Fitting a helical minibinder to a putative bacterial lysozyme

A shallow protein surface poses a chemical problem: a binder must cover greasy side chains without stranding the polar groups around them. This site, on a putative bacterial lysozyme, mixed small hydrophobic and aromatic residues with acids and exposed backbone. All structures and outcomes here were computed rather than measured.

The target: MESPYRALIERAAQQHGLPAELVAAIVQVESGGDPWATRYEPGFYERYVVCSVPAAVRPCSRETEGRLRATSFGLMQVMGQVARERGFKGVYLTRLCDPAEGLEYGCRHLAWTAVRLAGKGVTDYASLCAAYNGGVGAVFNDGRVRNPEYPAKVLAALGGSWDVLA

The starting binder, 82 residues long: MKRLSPSEREAILKLIPAIKKMLRKVSKSGSSSKNSARRAFLKLVLRQLYRRLDDGDDDDDDDDDDDDDTALDRWLREKRRR

Structure prediction before any mutation:
């Protein structure tokens, strides 16, 4: 995939011990390489965030922080809540649209997800992609996934074979 | 930097040999190209586990990751290695 962010993708992938081609394929699927890609998830907000936002997050209001925690940002579409769980300390979650920041926290999430899946006995790239998108709970122990269209898109972006990741 | 809890460190140390065993089995089962992605994934996991042990002094997710320990703990209960 041609992208003005290719060098940043390669650096972030290397820094996190991840295959650069996998990170690039996820960037293509998630944002098409647009660092301003943004998507709000109201169901996630209502179910998981609305009652858990810290009392004071200056200069953001609690309402703003909560809504941004339920929003996916940037090249890898990192959800704000996920970024906070992976150590993002910035005041403004909109910083995840910065290509370097978005790649950093997207790679943290991808690496974390791989370890979580291995802990469940799941050890394949299609399941990793499904869990990156839909959470570890999207992957069942019998190999089925709740969101099968997502790993299919990543596989297509890789040229139709996981073996390029070898 | 987050420090690994004793239970997190123990879980990682137990998972490493399990992944190495899987990797040995995949390597023995043939030179098929279908196994190459699986070998690469298992090596990726090992790389991530060793990185967590080396960088475990990062203080970032103890207080907000109630779902982090369930999959790894469940894996360890099912596939215990001693």
């Amino acid at each position: 995939m041609e992208s003005p962010y290719r060098a940043l993708i390669e650096r972030a992938a290397q820094q996190h011990g991840l295959p650069a081609e996998l990170v690039a394929a996820i960037v293509q699927v998630e944002s098409g390489g647009d660092p301003w890609a943004t998507r709000y998830e109201p169901g996630f907000y209502e179910r998981y965030v609305v009652c858990s936002v810290p009392a004071a997050v200056r200069p953001c209001s609690r309402e703003t922080e909560g809504r941004l925690r339920a929003t996916s940002f940037g090249l890898m579409q990192v959800m704000g809540q996920v970024a906070r769980e992976r150590g993002f300390k910035g005041v403004y979650l909109t910083r995840l649209c910065d290509p370097a920041e978005g790649l950093e926290y997207g790679c943290r999430h991808l690496a974390w997800t791989a370890v979580r899946l291995a802990g469940k006995g799941v050890t394949d790239y299609a399941s990793l992609c499904a869990a990156y998108n839909g959470g570890v709970g999207a992957v069942f122990n019998d190999g089925r996934v709740r969101n099968p269209e997502y790993p299919a898109k990543v596989l297509a972006a890789l040229g139709g074979s996981w073996d390029v990741l070898a | 930097m987050k420090r690994l809890s004793p239970s997190e460190r123990e879980a990682i140390l137990k998972l490493i040999p399990a992944i190495k065993k899987m990797l040995r089995k995949v390597s023995k089962s043939g030179s098929s190209s279908k196994n190459s992605a699986r070998r690469a994934f298992l090596k990726l996991v090992l790389r991530q586990l060793y990185r967590r042990l080396d960088d475990g002094d990062d203080d970032d997710d103890d207080d907000d990751d109630d779902d982090d320990d369930t999959a790894l703990d469940r894996w360890l209960r099912e596939k215990r290695r001693r």

The binder met the site mainly through its second helix. Each trial made its substitutions in the running best, initially this starting design.

Trial 1 combined S36W, A37V and R51Q. The binder's Ser36 had grazed the target's Asp163 and Ala166, Ala37 had rested on Trp162, and Arg51 had lain against His16 and hydrogen-bonded to the Gln15 backbone. Set against the running best, the variant was predicted to bind less well. Val37 reached more of the target, but Trp36 hardly touched it, Gln51 made no steady contact, and the shifted binder lost the bond from its Gln48 to the target's Gly17. Losing backbone bonds may have outweighed the added packing.

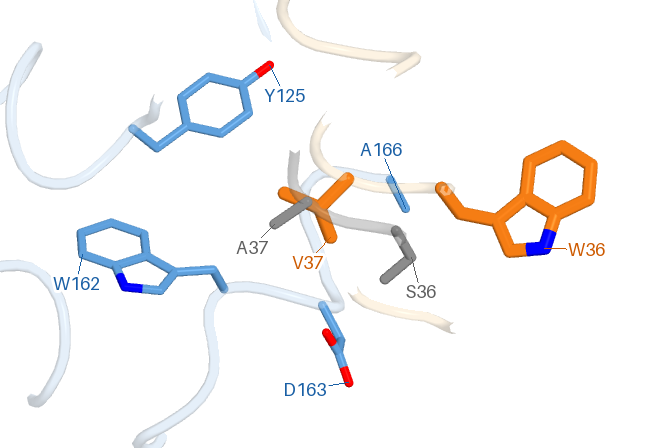
A37V and S36W near the target's Tyr125, Trp162, Asp163 and Ala166, with old side chains gray, new ones orange and target residues blue. In every panel, a dashed line is a polar contact in that particular model; the description keeps to bonds found in a majority of the models.

Trial 2 paired V45E with A71Q. The binder's Val45 had packed against the target's Ala118, while Ala71 had no steady contact. The prediction was a much worse binder, which could not be placed with confidence. A carboxylate pressed against a methyl group gives up water and gains no partner, making Glu45 the likelier cause.

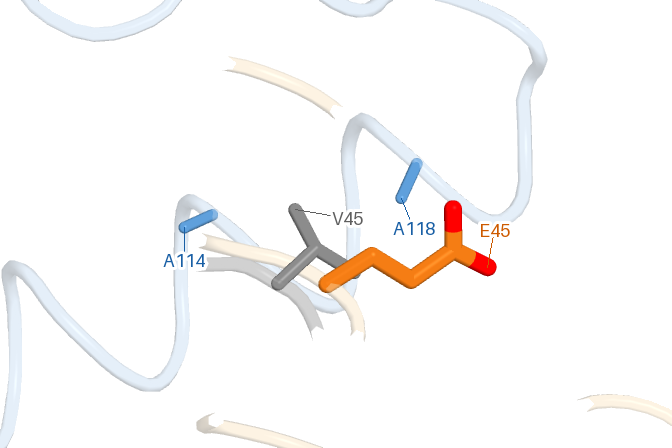
V45E, laid onto the earlier pose, beside the target's Ala114 and Ala118.

Trial 3 made F41W, R51M and A71L. The binder's Phe41 had nestled among the target's Thr123, Asp124, Tyr125 and Leu128, Arg51 had bonded to the Gln15 backbone, and Ala71 was free. These substitutions seemed to leave predicted affinity far lower. No reliable pose emerged. Tryptophan may have been too large for the hollow, though methionine also removed the hydrogen-bonding group at 51.

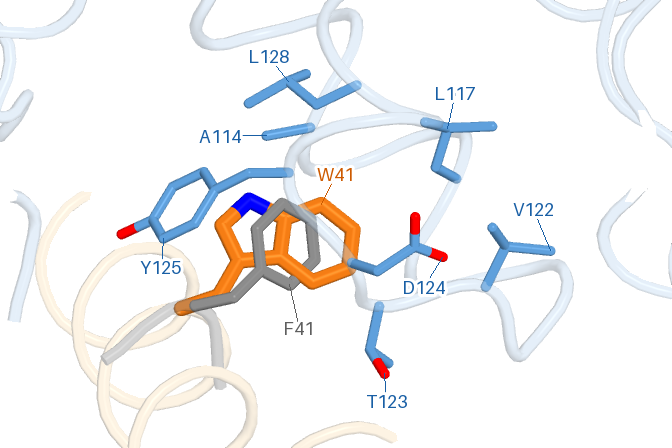
F41W among the target's Thr123, Asp124, Tyr125 and Leu128.

Trial 4 changed the same phenylalanine and arginine with F41I and R51F, and added D68T. The binder's Asp68 had formed a salt bridge with the target's Arg86 and a hydrogen bond with Trp112. The expected effect on affinity was severely detrimental, and the binder's position became uncertain. Branched isoleucine may be a poor stand-in for a flat ring, but the polar losses could also have been responsible.

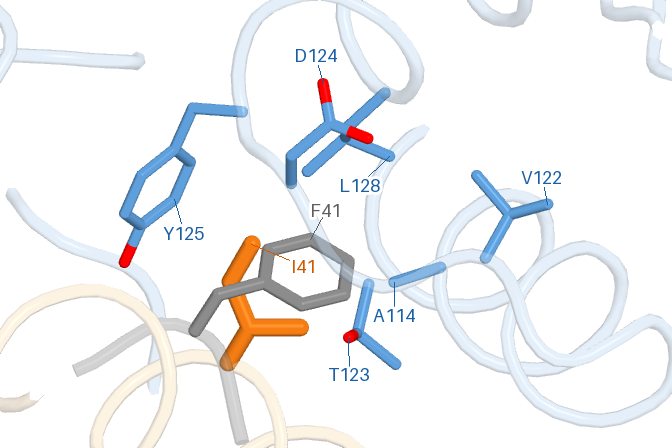
F41I near the target's Ala114, Thr123, Tyr125 and Leu128.

Trial 5 introduced A37E, Q48I and K79A. The binder's Ala37 had touched the target's Trp162, Gln48 had packed on Ala111 and Val115 while bonding to the His16 and Gly17 backbone, and Lys79 had no steady contact. Predicted binding proved superior, and all three substitutions entered the running best. Ile48 lay against Leu18, Ala111 and Val115, a greasy patch that plausibly preferred hydrocarbon to an amide. Glu37 hydrogen-bonded to the Tyr125 backbone despite the like charge of nearby Asp124. As the pose shifted, the binder's Arg51 moved its bond to the Gln14 backbone. No single substitution could be credited.

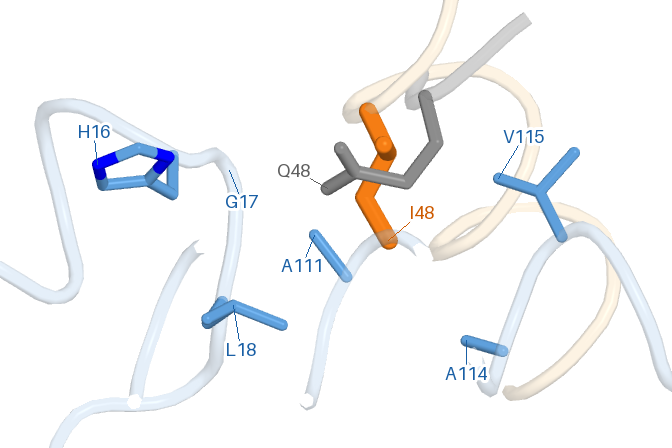
Q48I beside the target's Leu18, Ala111 and Val115.

Trial 6 tested R47K and I48E. The binder's Arg47 had bonded to the target's Gly17 backbone, and Ile48 had covered the patch around Val115. The modelled result was a far weaker binder. Lys47 found the Gln14 and Gln15 backbone instead, while Glu48 lay against Ala111, Trp112 and Val115 in a shifted pose. Putting charge on that nonpolar surface was probably the larger cost.

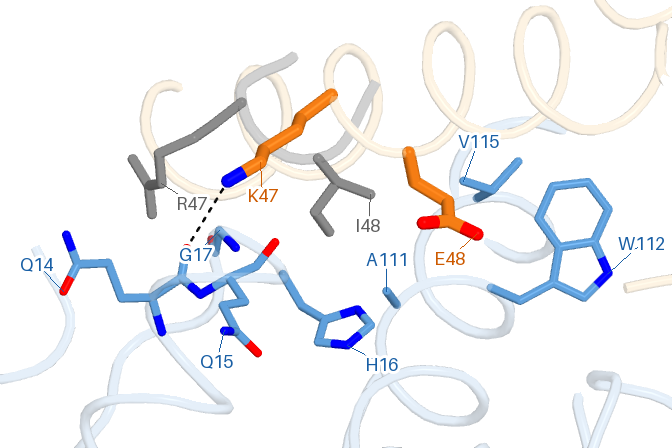
I48E and R47K with the target's Gln14, Gln15, Ala111, Trp112 and Val115.

Trial 7 made E37D and T70E. The binder's Glu37 had packed against the target's Asp124 and Tyr125, bonding to the latter's backbone, and Thr70 had no steady partner. Computed affinity appeared lower. The shorter Asp37 lost those contacts and sat near the target's Asp163, while Glu70 stayed free. Repulsion with nothing to offset it was a plausible cause.

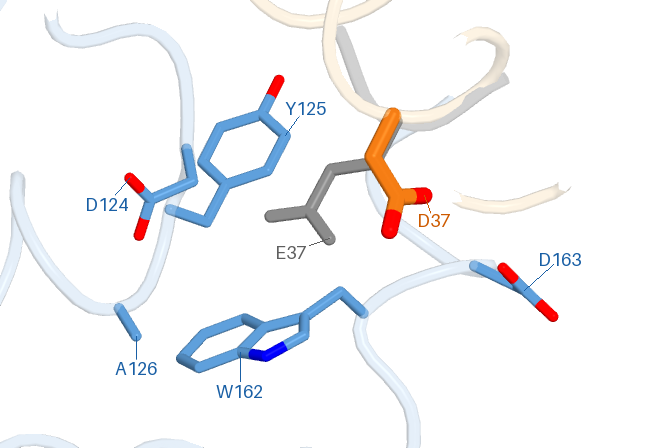
E37D near the target's Asp124, Tyr125 and Asp163.

Trial 8 combined L44Y and R47H. The binder's Leu44 had rested on the target's Leu18 and Pro19, and Arg47 had bonded to Gly17. The predicted effect on affinity was strongly detrimental. Tyr44 kept the same neighbours, and His47 still touched Gly17, without the bond. The contacts did not explain so large a fall, although a rigid ring at 44 may have fitted poorly.

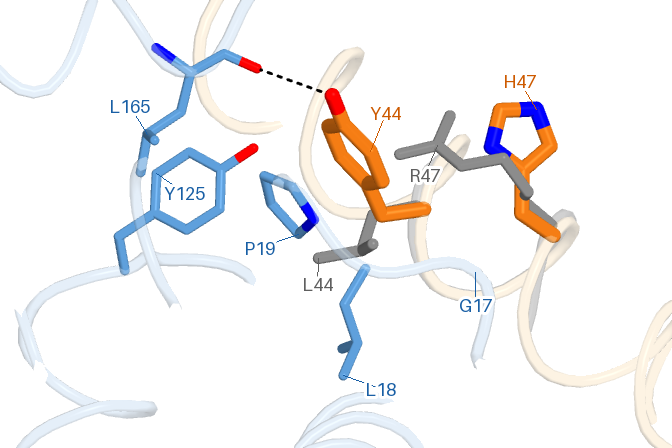
L44Y and R47H beside the target's Gly17, Leu18 and Pro19.

Trial 9 brought F41H, I48W and D64E. The binder's Phe41 had filled the hollow by the target's Tyr125 and Leu128, Ile48 had covered Leu18, Ala111 and Val115, and Asp64 was unengaged. Compared with the running best, modelled binding was greatly inferior, with no dependable pose. Histidine may have been too polar for the hollow, or tryptophan too bulky for the patch.

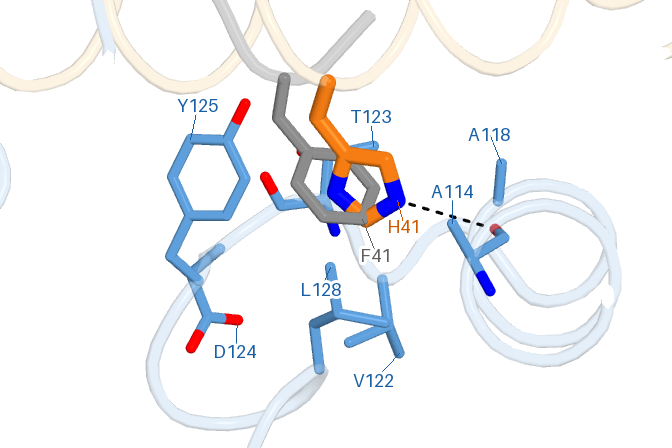
F41H among the target's Ala114, Thr123, Tyr125 and Leu128.

Trial 10 made A40R, V45M and R82Q. The binder's Ala40 had touched the target's Ala166, Val45 had packed on Ala114, Val115 and Ala118, and Arg82 was free. The forecast was a much poorer binder. Yet Arg40 gained a salt bridge to Asp163, Met45 kept valine's partners, and Gln82 stayed free. The pose moved, so longer side chains may have disturbed a close fit, but the contacts alone gave no explanation.

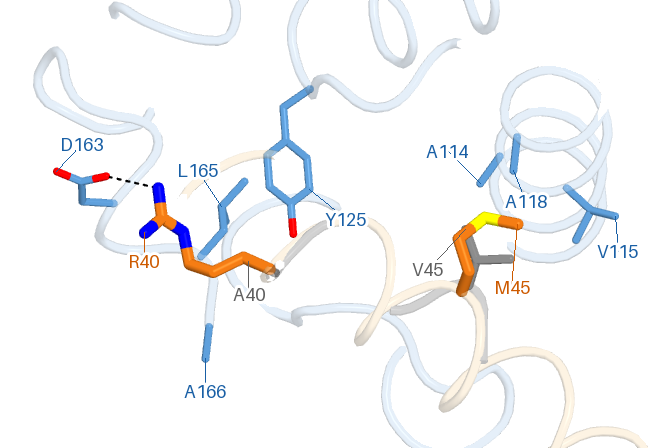
V45M and A40R with the target's Ala114, Val115, Ala118, Asp163 and Ala166.

Trial 11 paired R47E, at the binder's hydrogen bond to the target's Gly17, with R82L at the unengaged chain end. These seemed to leave predicted affinity about where it was, so neither was kept. Glu47 touched Gly17 without bonding, and Leu82 found no partner. The bond looked dispensable, which pointed toward Glu48 and Tyr44 in trials 6 and 8, though new packing in the shifted pose may have compensated here.

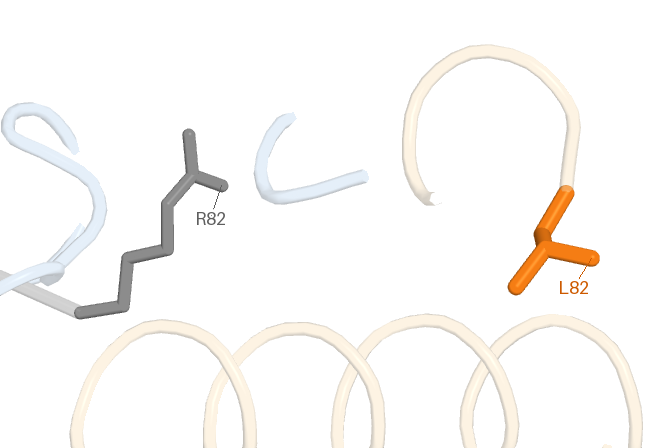
R82L, with the old binder laid onto the new pose and no target residue close enough to draw.

Trial 12 combined E37H, D55I and R82Q. The binder's Glu37 had bonded to the target's Tyr125 backbone, Asp55 had brushed Gln15, and Arg82 was free. No real effect on affinity was expected, and the running best stood. His37 packed on Trp162 and hydrogen-bonded to Asp163, while the other two made no steady contact. One polar attachment had apparently replaced another.

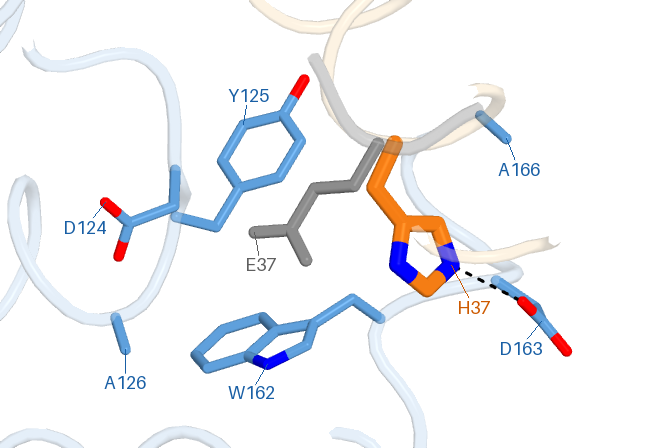
E37H near the target's Asp124, Tyr125, Trp162 and Asp163.

Trial 13 made R47M, L72K and W75L. The binder's Arg47 had bonded to the target's Gly17, Leu72 had grazed Trp112, and Trp75 had packed against it. Predicted binding was essentially indistinguishable from that of the running best, which stayed. Met47 still lay on Gly17, while Lys72 and Leu75 had no steady contact, suggesting that the third helix gained little from Trp112.

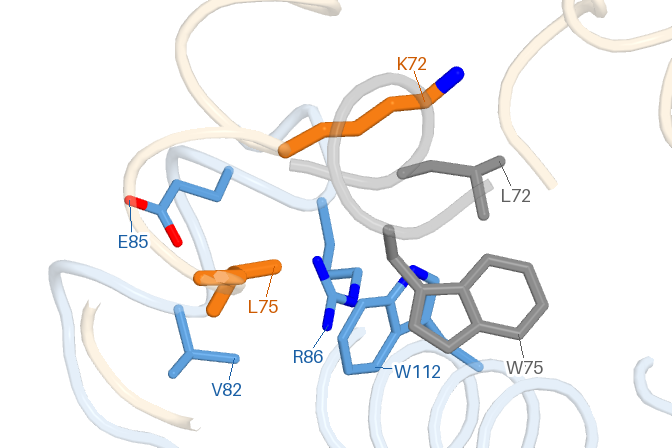
W75L and L72K near the target's Arg86 and Trp112, with the old binder laid onto the new pose.

Trial 14 tested L44M and A71E. The binder's Leu44 had packed on the target's Leu18 and Pro19, and Ala71 had by now settled against Glu85 and Arg86. The prediction was a better binder, and both substitutions were carried forward. Met44 spanned Pro19 and Tyr125, Glu71 made no steady contact, and the shift brought the binder's Glu37 onto Trp162 and Ile48 onto Gly17. Flexible methionine may have fitted where tyrosine could not, although Glu71 could have contributed.

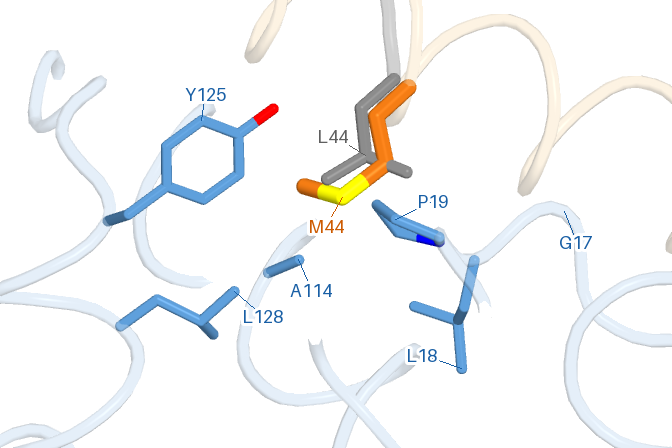
L44M beside the target's Leu18, Pro19 and Tyr125.

Trial 15 introduced R52I, W75Q and R80W, at binder positions then lacking steady target contact. Computed affinity appeared largely unchanged, and none was retained. Ile52 reached the target's Trp112, while Gln75 and Trp80 remained free. Such peripheral packing seemed to add little.

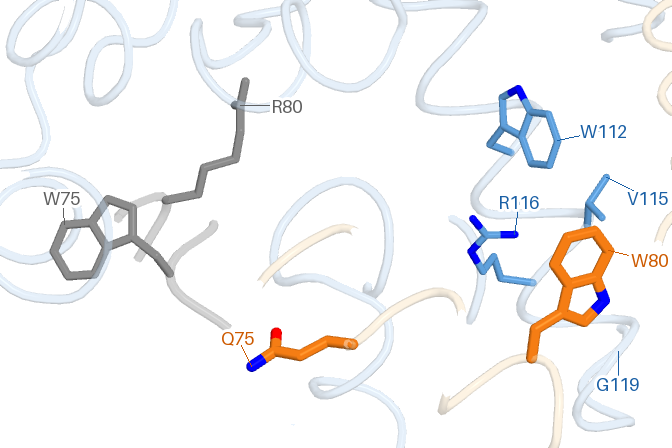
R80W and W75Q near the target's Trp112 and Arg116, with the old binder laid onto the new pose.

Trial 16 paired W75H and R82W, again replacing unengaged binder residues. The expected effect on affinity was negligible, and the running best remained. His75 brushed the target's Tyr48, and Trp82 bonded to the Asn133 backbone. These contacts were perhaps too far from the main site to matter.

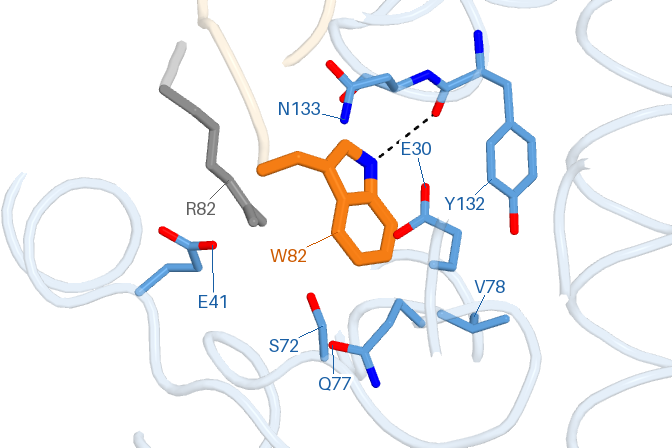
R82W near the target's Tyr132 and Asn133, with the old binder laid onto the new pose.

The overall best came from trial 14 and carried A37E, L44M, Q48I, A71E and K79A. It had a confidently modelled interface and was predicted to bind far better than the start.

Its sequence: MKRLSPSEREAILKLIPAIKKMLRKVSKSGSSSKNSERRAFLKMVLRILYRRLDDGDDDDDDDDDDDDDTELDRWLREARRR

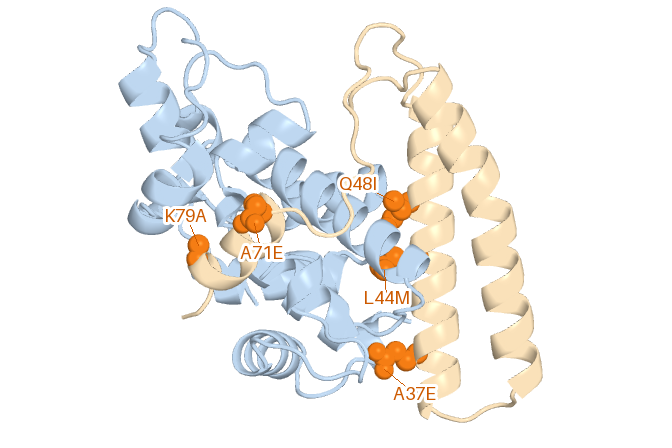
The whole final complex, with the target pale blue, the binder pale orange and side chains differing from the start as orange spheres.

The predictions favored a closely fitting hydrophobic stripe along the binder's second helix. Phe41 occupied the hollow by the target's Tyr125 and Leu128, flexible Met44 lay across Pro19 and Tyr125, compact Val45 met Ala114, Val115 and Ala118, and Ile48 covered Leu18, Ala111 and Val115. Around this stripe they favored small Ala40, glutamate or histidine hydrogen-bonding from 37, and Arg51 reaching the target's backbone. Position 47 accepted glutamate or methionine, and the binder's far end tolerated several changes.

Since substitutions always came in groups, the cautions are inferences. The predictions argued against replacing Phe41 or Arg51, placing acids at 45 or 48, adding bulk at 40, 44, 45 or 48, and shortening 37 to aspartate. A new salt bridge or peripheral contact did not in itself bring better predicted binding.